Editing a nanobody against a plant cyclin-like domain

The target was a cyclin-like domain-containing protein from Mesangiospermae.

Target sequence: MKILGEALKLCQPINSNSISVHRPRFCTLLQLNKSAQELAAHIGEVVINKCFCTRRNPISISAADIYLACQLEDKRKTQAEICKVTGLTEVTLCKVYKELQQCPP

Starting nanobody, numbered sequentially along the chain: QVQLVESGGGLVQPGGSLRLSCAASGSISNMATVGWYRQAPGEQRESVASMIGNYLARYADSVKGRFTISRDNAKNTVALQMNSLKPEDTAVYYCHAREIEYDDRYHYWGQGTQVTVSS

Predicted starting complex, target first:
Amino acid sequence: MKILGEALKLCQPINSNSISVHRPRFCTLLQLNKSAQELAAHIGEVVINKCFCTRRNPISISAADIYLACQLEDKRKTQAEICKVTGLTEVTLCKVYKELQQCPP
Amino acid sequence: QVQLVESGGGLVQPGGSLRLSCAASGSISNMATVGWYRQAPGEQRESVASMIGNYLARYADSVKGRFTISRDNAKNTVALQMNSLKPEDTAVYYCHAREIEYDDRYHYWGQGTQVTVSS
């Protein structure tokens, strides 16, 4: 009997190093200032530590924390611009972003 | 769509404590941030504390270690515990929430509650 590996992996914590590998490249391509980059990194680190059971890959998490940081720093990056850089669909980015907003304390 | 109403302000002696509360007329669970700003006479309104999502609290340097922000999504309230109060904390305190819907950003403000720290 095979256990669905994807289902079991949905509850494993995501390593913060895998998220931090993608964020600098995306920030450079989006031409973000240091304040926005630092906020995005901080959001990502806290989310990993608090959202034990996220099922999203590191690229999706990185894109969503960048989007949230941009909106909070009044840098107007649209979901389309972030998707162009990260390769996500807008539907996926929206779902991951909403999941980060609902992450429990 | 969301109305914010602050309470808990008042007069307190230096070194004292106050707890501000902010009641929301609707759900705050979807707010990108909730927080507190303050404005002293003749000064610009400044951020005091904010909470990103349900998990990341940020504070102005002048209040770190003395103030604590919290939220209760079930009761739709945001609180600010203010300890070790100083005269320079005297201000009108405003509850604030920011909603991000797709690429649009919305801000909600309360009407403010006065905090006075004085002998």

All structures and outcomes here come from computed predictions, not from measured binding.

The first design combined p.Ser29Thr, p.Ala32Gly and p.Tyr55Glu, and was predicted to be very harmful. In the parent sequence, CDR2 residue Tyr55 lay against target Val46, Val47, Lys50 and Cys103 and hydrogen-bonded to the Leu100 backbone. In CDR1, Ser29 bonded through its backbone to target Gln102, while Ala32 only grazed the surface. The variant had no reliable placement. Putting a carboxylate beside valines may have been costly, although the edits could not be separated.

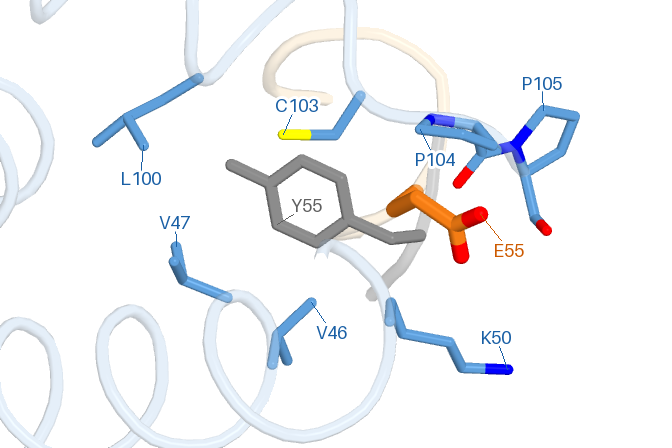
The p.Tyr55Glu site near target Val46, Val47, Lys50 and Cys103, with the old side chain gray, the new one orange and target residues blue. Throughout, dashed lines are the polar contacts of just the one model drawn; a bond that most other predictions lack is treated as absent in the text.

Next, p.Arg98His with p.Asp103Ile in CDR3 was predicted to be strongly harmful. Binder Arg98 had rested on target Leu72 and bonded to the backbone of Gln71 and Leu72. Binder Asp103 had packed on target Thr78 and hydrogen-bonded to Tyr67 and the Gln79 backbone. No dependable pose emerged, but an isoleucine side chain cannot form hydrogen bonds, which offered one possible explanation.

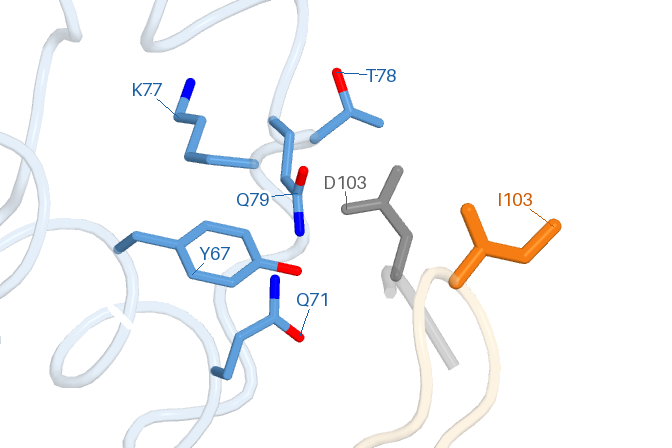
The p.Asp103Ile edit on the parent's pose, near target Tyr67, Thr78 and Gln79.

Pairing p.Tyr55Ile with p.Arg58Gly was also predicted to be very harmful. These CDR2 edits removed the ring that covered target Val46 and Val47 and the side chain that leaned on target Leu39. The resulting complex was uncertain. Isoleucine remained hydrophobic, but may have been a poor substitute for a broad, flat ring.

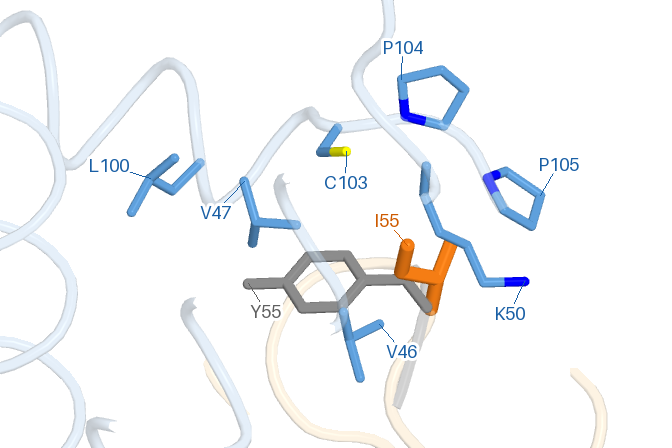
The p.Tyr55Ile edit on the parent's pose, near target Val46, Val47 and Lys50.

A design carrying p.Ile100Met and p.Asp103Leu was predicted to be severely harmful. Binder Ile100 had sat against target Gln71 and Tyr97, and methionine offered a more flexible chain there. Leucine resembles aspartate in outline but lacks its hydrogen-bond acceptors. With no trustworthy pose, either change could have been responsible.

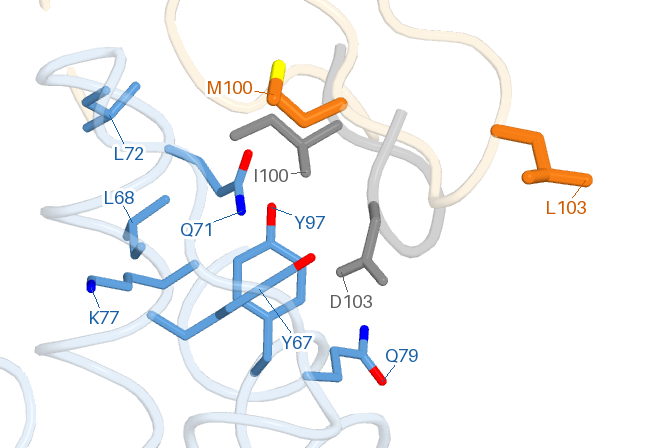
The p.Ile100Met and p.Asp103Leu edits on the parent's pose, near target Tyr67, Gln71, Gln79 and Tyr97.

The edits p.Ala32Phe and p.Arg58Trp were predicted to be harmless, leaving the design about level with the parent sequence. Where alanine had hardly reached the target, Phe32 packed against its Tyr67, Gln71 and Tyr97. Binder Trp58 kept the contact with target Leu39, added packing on Leu72 and Glu73, and hydrogen-bonded to Glu73. However, the nanobody shifted. Its Ile52 and Arg98 gained contacts, while its Asn30 and Asn54 lost bonds to target Gln102 and Cys103, and its Thr33 left Leu72. Gains and losses apparently balanced, and neither edit was kept.

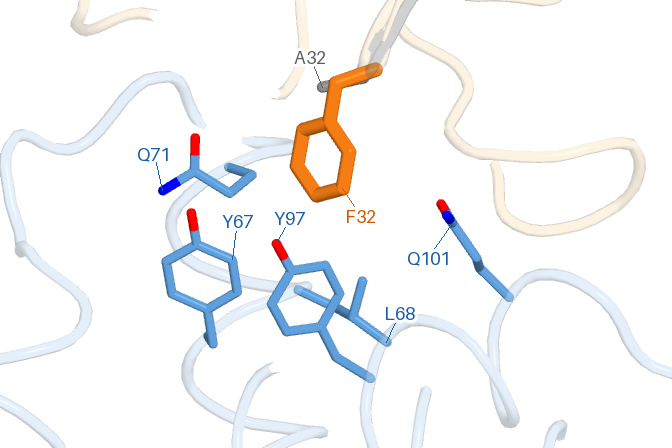
The p.Ala32Phe edit near target Tyr67, Gln71 and Tyr97, with the old binder laid onto the new pose.

Together, p.Tyr55Ile, p.Arg98Ser and p.Asp103Gly were predicted to be highly harmful. They shortened side chains in both CDR2 and CDR3, which had met the target around Val46, Leu72 and Gln79 respectively. The variant could not be placed with confidence, perhaps because several parts of the interface were disturbed at once.

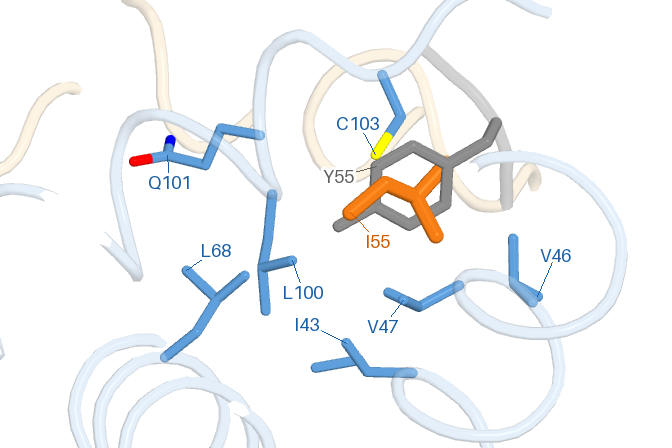
The p.Tyr55Ile site near target Ile43, Val46, Val47 and Leu100.

The combination of p.Asp103Leu and p.Arg105Lys was predicted to be very harmful. Binder Arg105 had packed on target Gln71, bonded to its backbone and formed a salt bridge with Asp74, despite the like charge of nearby Arg76. Lysine retained the charge with fewer hydrogen-bonding options. The pose was unreliable, and the loss of Asp103 made it impossible to judge lysine alone.

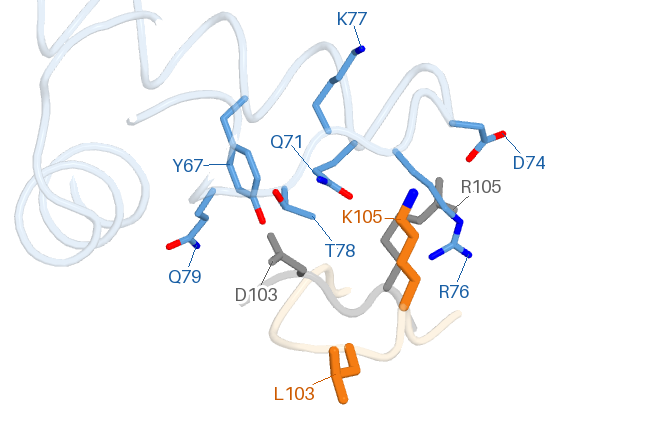
The p.Arg105Lys and p.Asp103Leu edits on the parent's pose, near target Gln71, Asp74, Arg76 and Gln79.

With p.Asn54Gly and p.Leu56Ile, the design was predicted to be harmful, though less drastically. Binder Asn54 had bonded to the backbone of target Cys103, and Leu56 had packed on the helix bearing target His42 and Ile43. No convincing pose was found. Glycine removed the amide, while isoleucine branches nearer the backbone than leucine and may have fitted the helix less well.

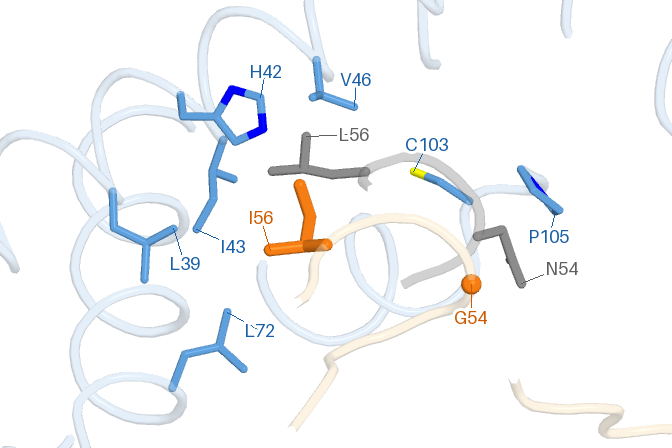
The p.Leu56Ile and p.Asn54Gly sites near target His42, Ile43 and Cys103.

The edits p.Asn30Gln, p.Tyr55Phe and p.Asp103Val were predicted to be strongly harmful. Binder Asn30 had hydrogen-bonded to target Gln102 and, through its backbone, to Gln101. Glutamine lengthened that side chain, and phenylalanine removed only the hydroxyl of Tyr55. The placement was doubtful, but since valine also replaced the polar Asp103, this did not show that the hydroxyl was essential.

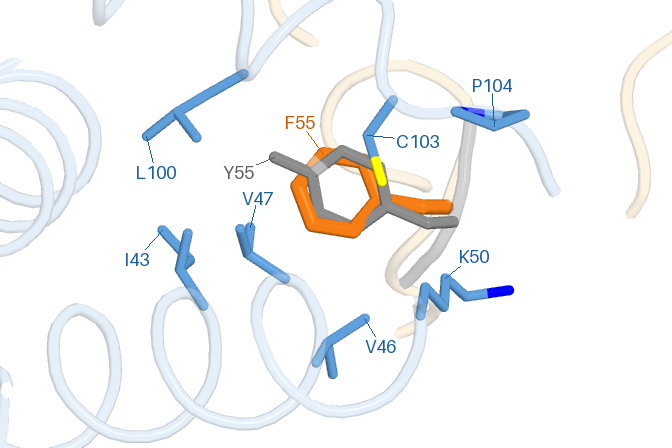
The p.Tyr55Phe site near target Val46, Val47, Lys50 and Leu100.

Introducing p.Thr33Gly and p.Tyr55Lys was predicted to be very harmful. Glycine removed the CDR1 side chain that touched target Leu72. Lysine brought a positive charge to a position next to target Lys50 and the valines. Repulsion and lost packing were plausible causes, though there was no credible pose in which to check them.

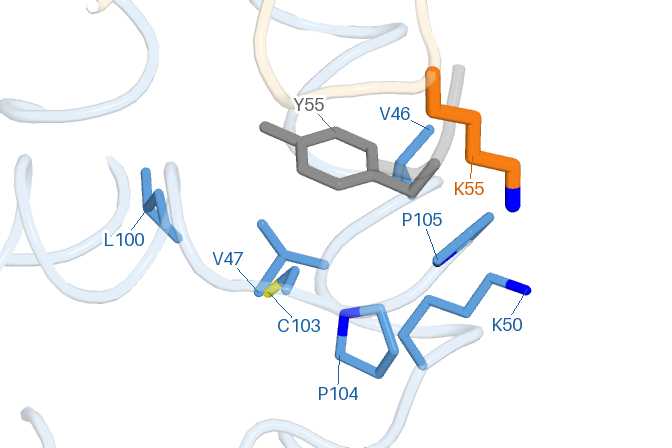
The p.Tyr55Lys site near target Val46, Val47 and Lys50.

A design with p.Ile52Thr and p.Tyr102Pro was predicted to be severely harmful. Binder Ile52 had packed on target Leu72. Binder Tyr102 had lain against target Gln79, bonded to Glu90 and used its backbone to bond to Tyr67. The binding mode became uncertain. Threonine offered less nonpolar surface, while proline removed both the phenol and the backbone NH and may have reshaped CDR3.

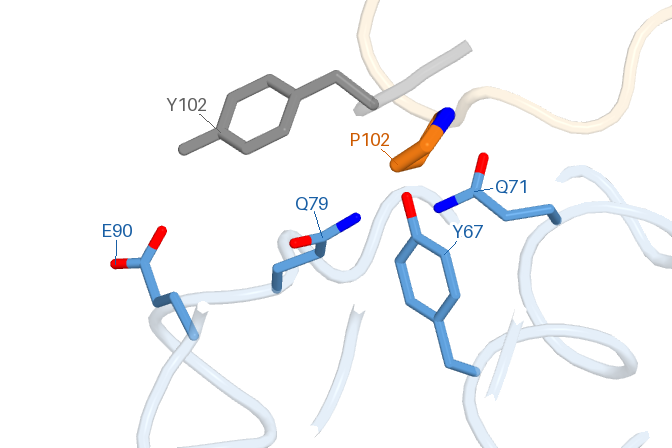
The p.Tyr102Pro edit on the parent's pose, near target Tyr67, Gln79 and Glu90.

The pair p.Arg98His and p.Asp103Tyr was predicted to be highly harmful. Histidine again shortened the side chain beside target Gln71 and Leu72, and again no firm pose resulted. Tyrosine can hydrogen-bond, but its hydroxyl lies much farther out than aspartate's oxygens, so it probably could not reproduce the bonds to target Tyr67 and Gln79.

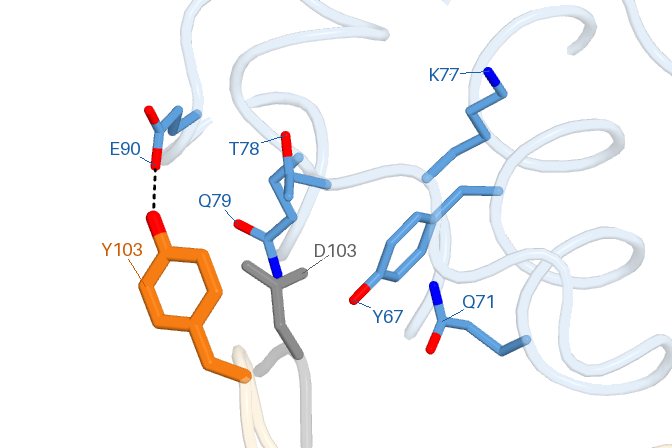
The p.Asp103Tyr site near target Tyr67, Thr78 and Gln79.

Three adjacent edits, p.Gly53Ala, p.Asn54Thr and p.Tyr55Val, were predicted to be plainly harmful. Binder Gly53 had only brushed target Gln101. The other edits put short, branched side chains in place of the amide and ring that met target Cys103. Without a reliable structure, reduced reach was only a tentative explanation.

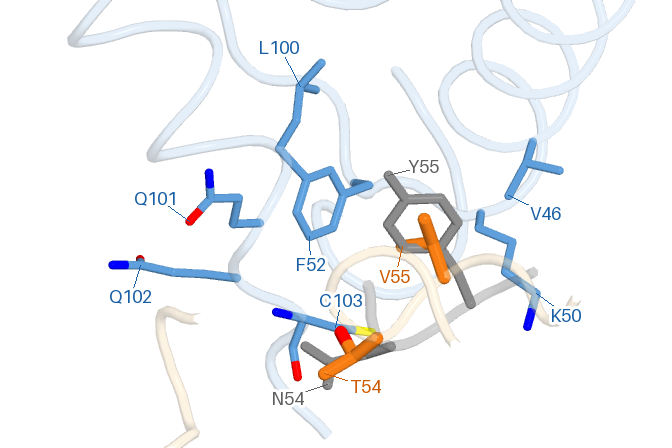
The p.Tyr55Val and p.Asn54Thr sites near target Val46, Lys50 and Cys103.

Combining p.Thr33Asn with p.Leu56Phe was predicted to be helpful. Binder position 33 traded packing on target Leu72 for a hydrogen bond to the Gln71 backbone. Where leucine had touched target His42 and Ile43, Phe56 spread across Ile43, Val46, Val47, Phe52, Leu68, Leu100 and Gln101, a largely nonpolar surface suited to an aromatic ring.

The pose shifted as well. Binder Met31 gained packing on target Tyr97 and Gln101, and binder Ser50 bonded to the Leu72 backbone. The binder's Asn30 and Asn54 lost their bonds to target Gln102 and Cys103, and its Tyr55 left Val46. Broader hydrophobic burial may have outweighed these losses, though neither edit was tested alone. This design became the parent sequence.

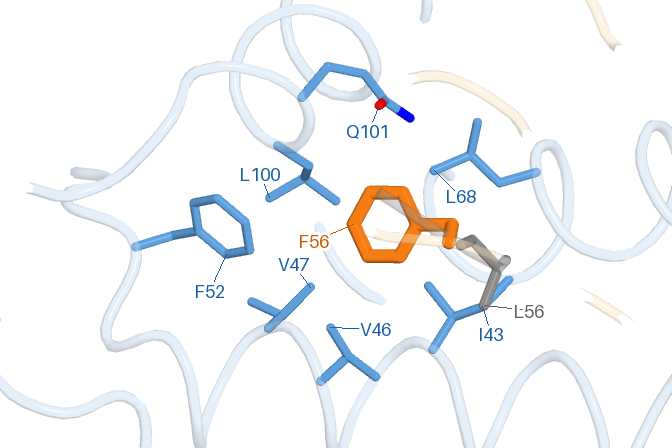
The p.Leu56Phe edit near target Ile43, Val46, Val47, Leu68 and Leu100, with the old binder laid onto the new pose.

Against this parent, p.Tyr55His, p.Phe56Gly and p.Glu101Asp were predicted to be very harmful. Binder Tyr55 had been resting on target Lys50, Phe52 and Cys103, and binder Glu101 had formed a salt bridge with target Lys98. Both received smaller replacements, and glycine removed the Phe56 ring entirely. No confident placement remained, possibly because the hydrophobic patch was left uncovered. The parent sequence was retained.

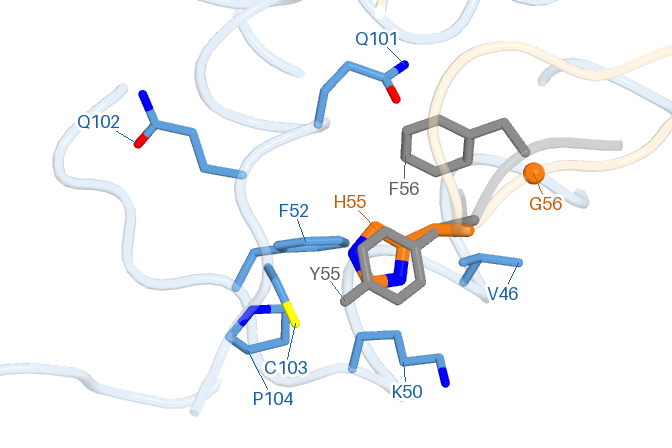
The p.Phe56Gly and p.Tyr55His edits on the parent's pose, near target Val46, Lys50, Phe52 and Cys103.

The CDR1 edits p.Asn30Ser and p.Asn33Phe were predicted to be helpful. Binder position 30 had no steady target contact before or after. Phe33 gave up the asparagine's bond to the target Gln71 backbone and packed on Gln71 and Leu72, suggesting that nonpolar cover suited this spot, although serine might have contributed indirectly. Elsewhere, binder Tyr37 bonded to target Asp74, binder Tyr55 bonded to the Pro104 backbone and binder Ile52 met Gln101, while Met31 lost its packing. Both edits entered the parent sequence.

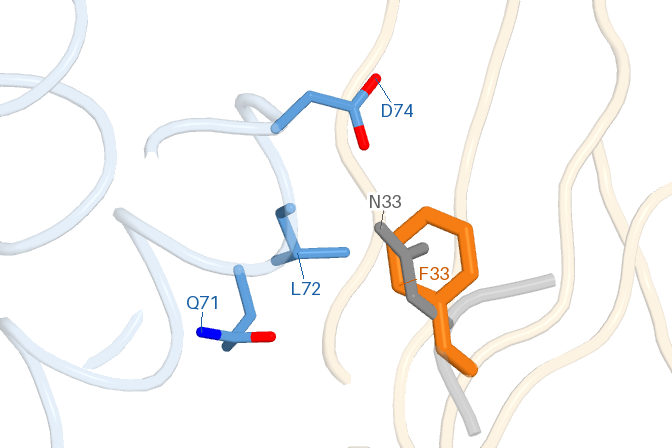
The p.Asn33Phe edit near target Gln71, Leu72 and Asp74.

The set p.Gly53Arg, p.Phe56Leu and p.Arg98Ile was predicted to be helpful. Where glycine had scarcely met the target, Arg53 stretched along its Leu68, Leu100 and Gln101 and formed a salt bridge with Asp65. Binder position 56 withdrew from target Val47, Leu68 and Leu100, and the restored leucine packed on His42, Ile43 and Val46. Arginine thus seemed to take over part of the phenylalanine's surface while adding a charge pair.

Binder Ile98 packed on target Leu72, giving up arginine's bonds to Gln71 and its salt bridge with Asp74. Those polar contacts were evidently dispensable in this setting. As the pose shifted, binder Met31 and Asn54 bonded to target Gln101 and binder Ile52 reached Ile43 but left Gln71, while the bonds from Tyr37 and Ser50 disappeared. All three edits were kept, with their individual contributions unresolved.

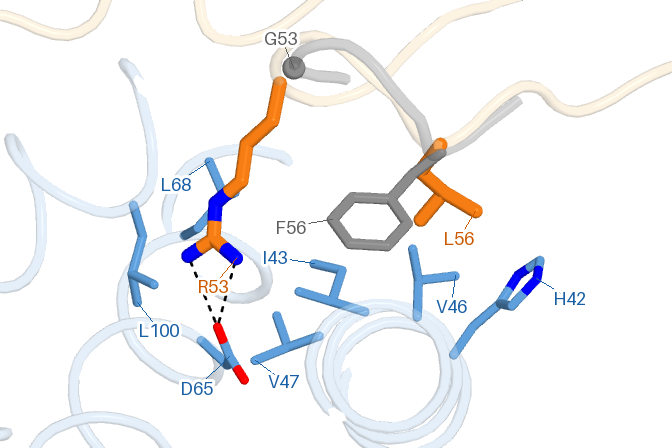
The p.Phe56Leu and p.Gly53Arg edits near target Ile43, Val46, Asp65, Leu68 and Leu100, with the old binder laid onto the new pose.

This was the best design overall, predicted to be far better than the start, although its modelled interface was only moderately confident. Its net edits were p.Asn30Ser, p.Thr33Phe, p.Gly53Arg and p.Arg98Ile.

Final sequence: QVQLVESGGGLVQPGGSLRLSCAASGSISSMAFVGWYRQAPGEQRESVASMIRNYLARYADSVKGRFTISRDNAKNTVALQMNSLKPEDTAVYYCHAIEIEYDDRYHYWGQGTQVTVSS

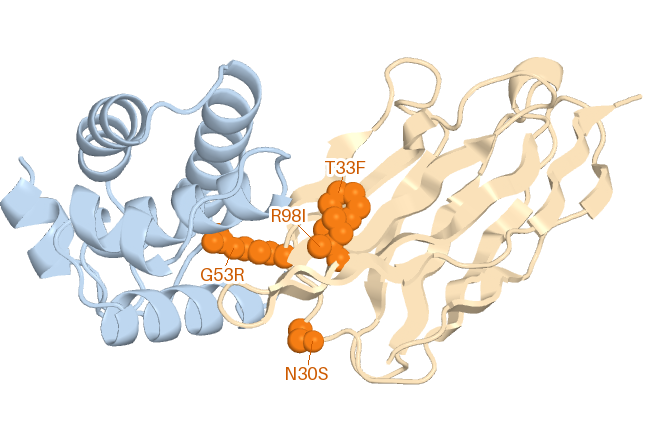
The whole final complex, with the target pale blue, the binder pale orange and side chains that differ from the start as orange spheres.

For this target, the predictions favored nonpolar cover with well-placed polar partners around it. Target Leu72 was best served by hydrophobic side chains, here binder Phe33, Ile52 and Ile98, with Ile100 on neighboring Gln71. Target Leu68 and Leu100 could be covered by Phe56 or by Arg53, whose long chain also delivered a positive charge to Asp65. The surface from target His42 to Lys50 suited tyrosine at binder position 55 and leucine or phenylalanine at 56. On the polar side, the best design kept Asn54 bonded to the backbone of target Gln101 and Cys103, Tyr102 to Tyr67 and Glu90, Asp103 to Tyr67 and Gln79, and Arg105 to the backbone of Gln71 and Glu73.

The predictions argued most consistently against replacing binder Tyr55 or Asp103, since every design that did so fared worse. Glycine at binder position 33 or 56, histidine or serine at 98 and proline at 102 also appeared only in harmful designs. Because edits always came in groups, these preferences are inferences about combinations, and whether any design really binds is unknown.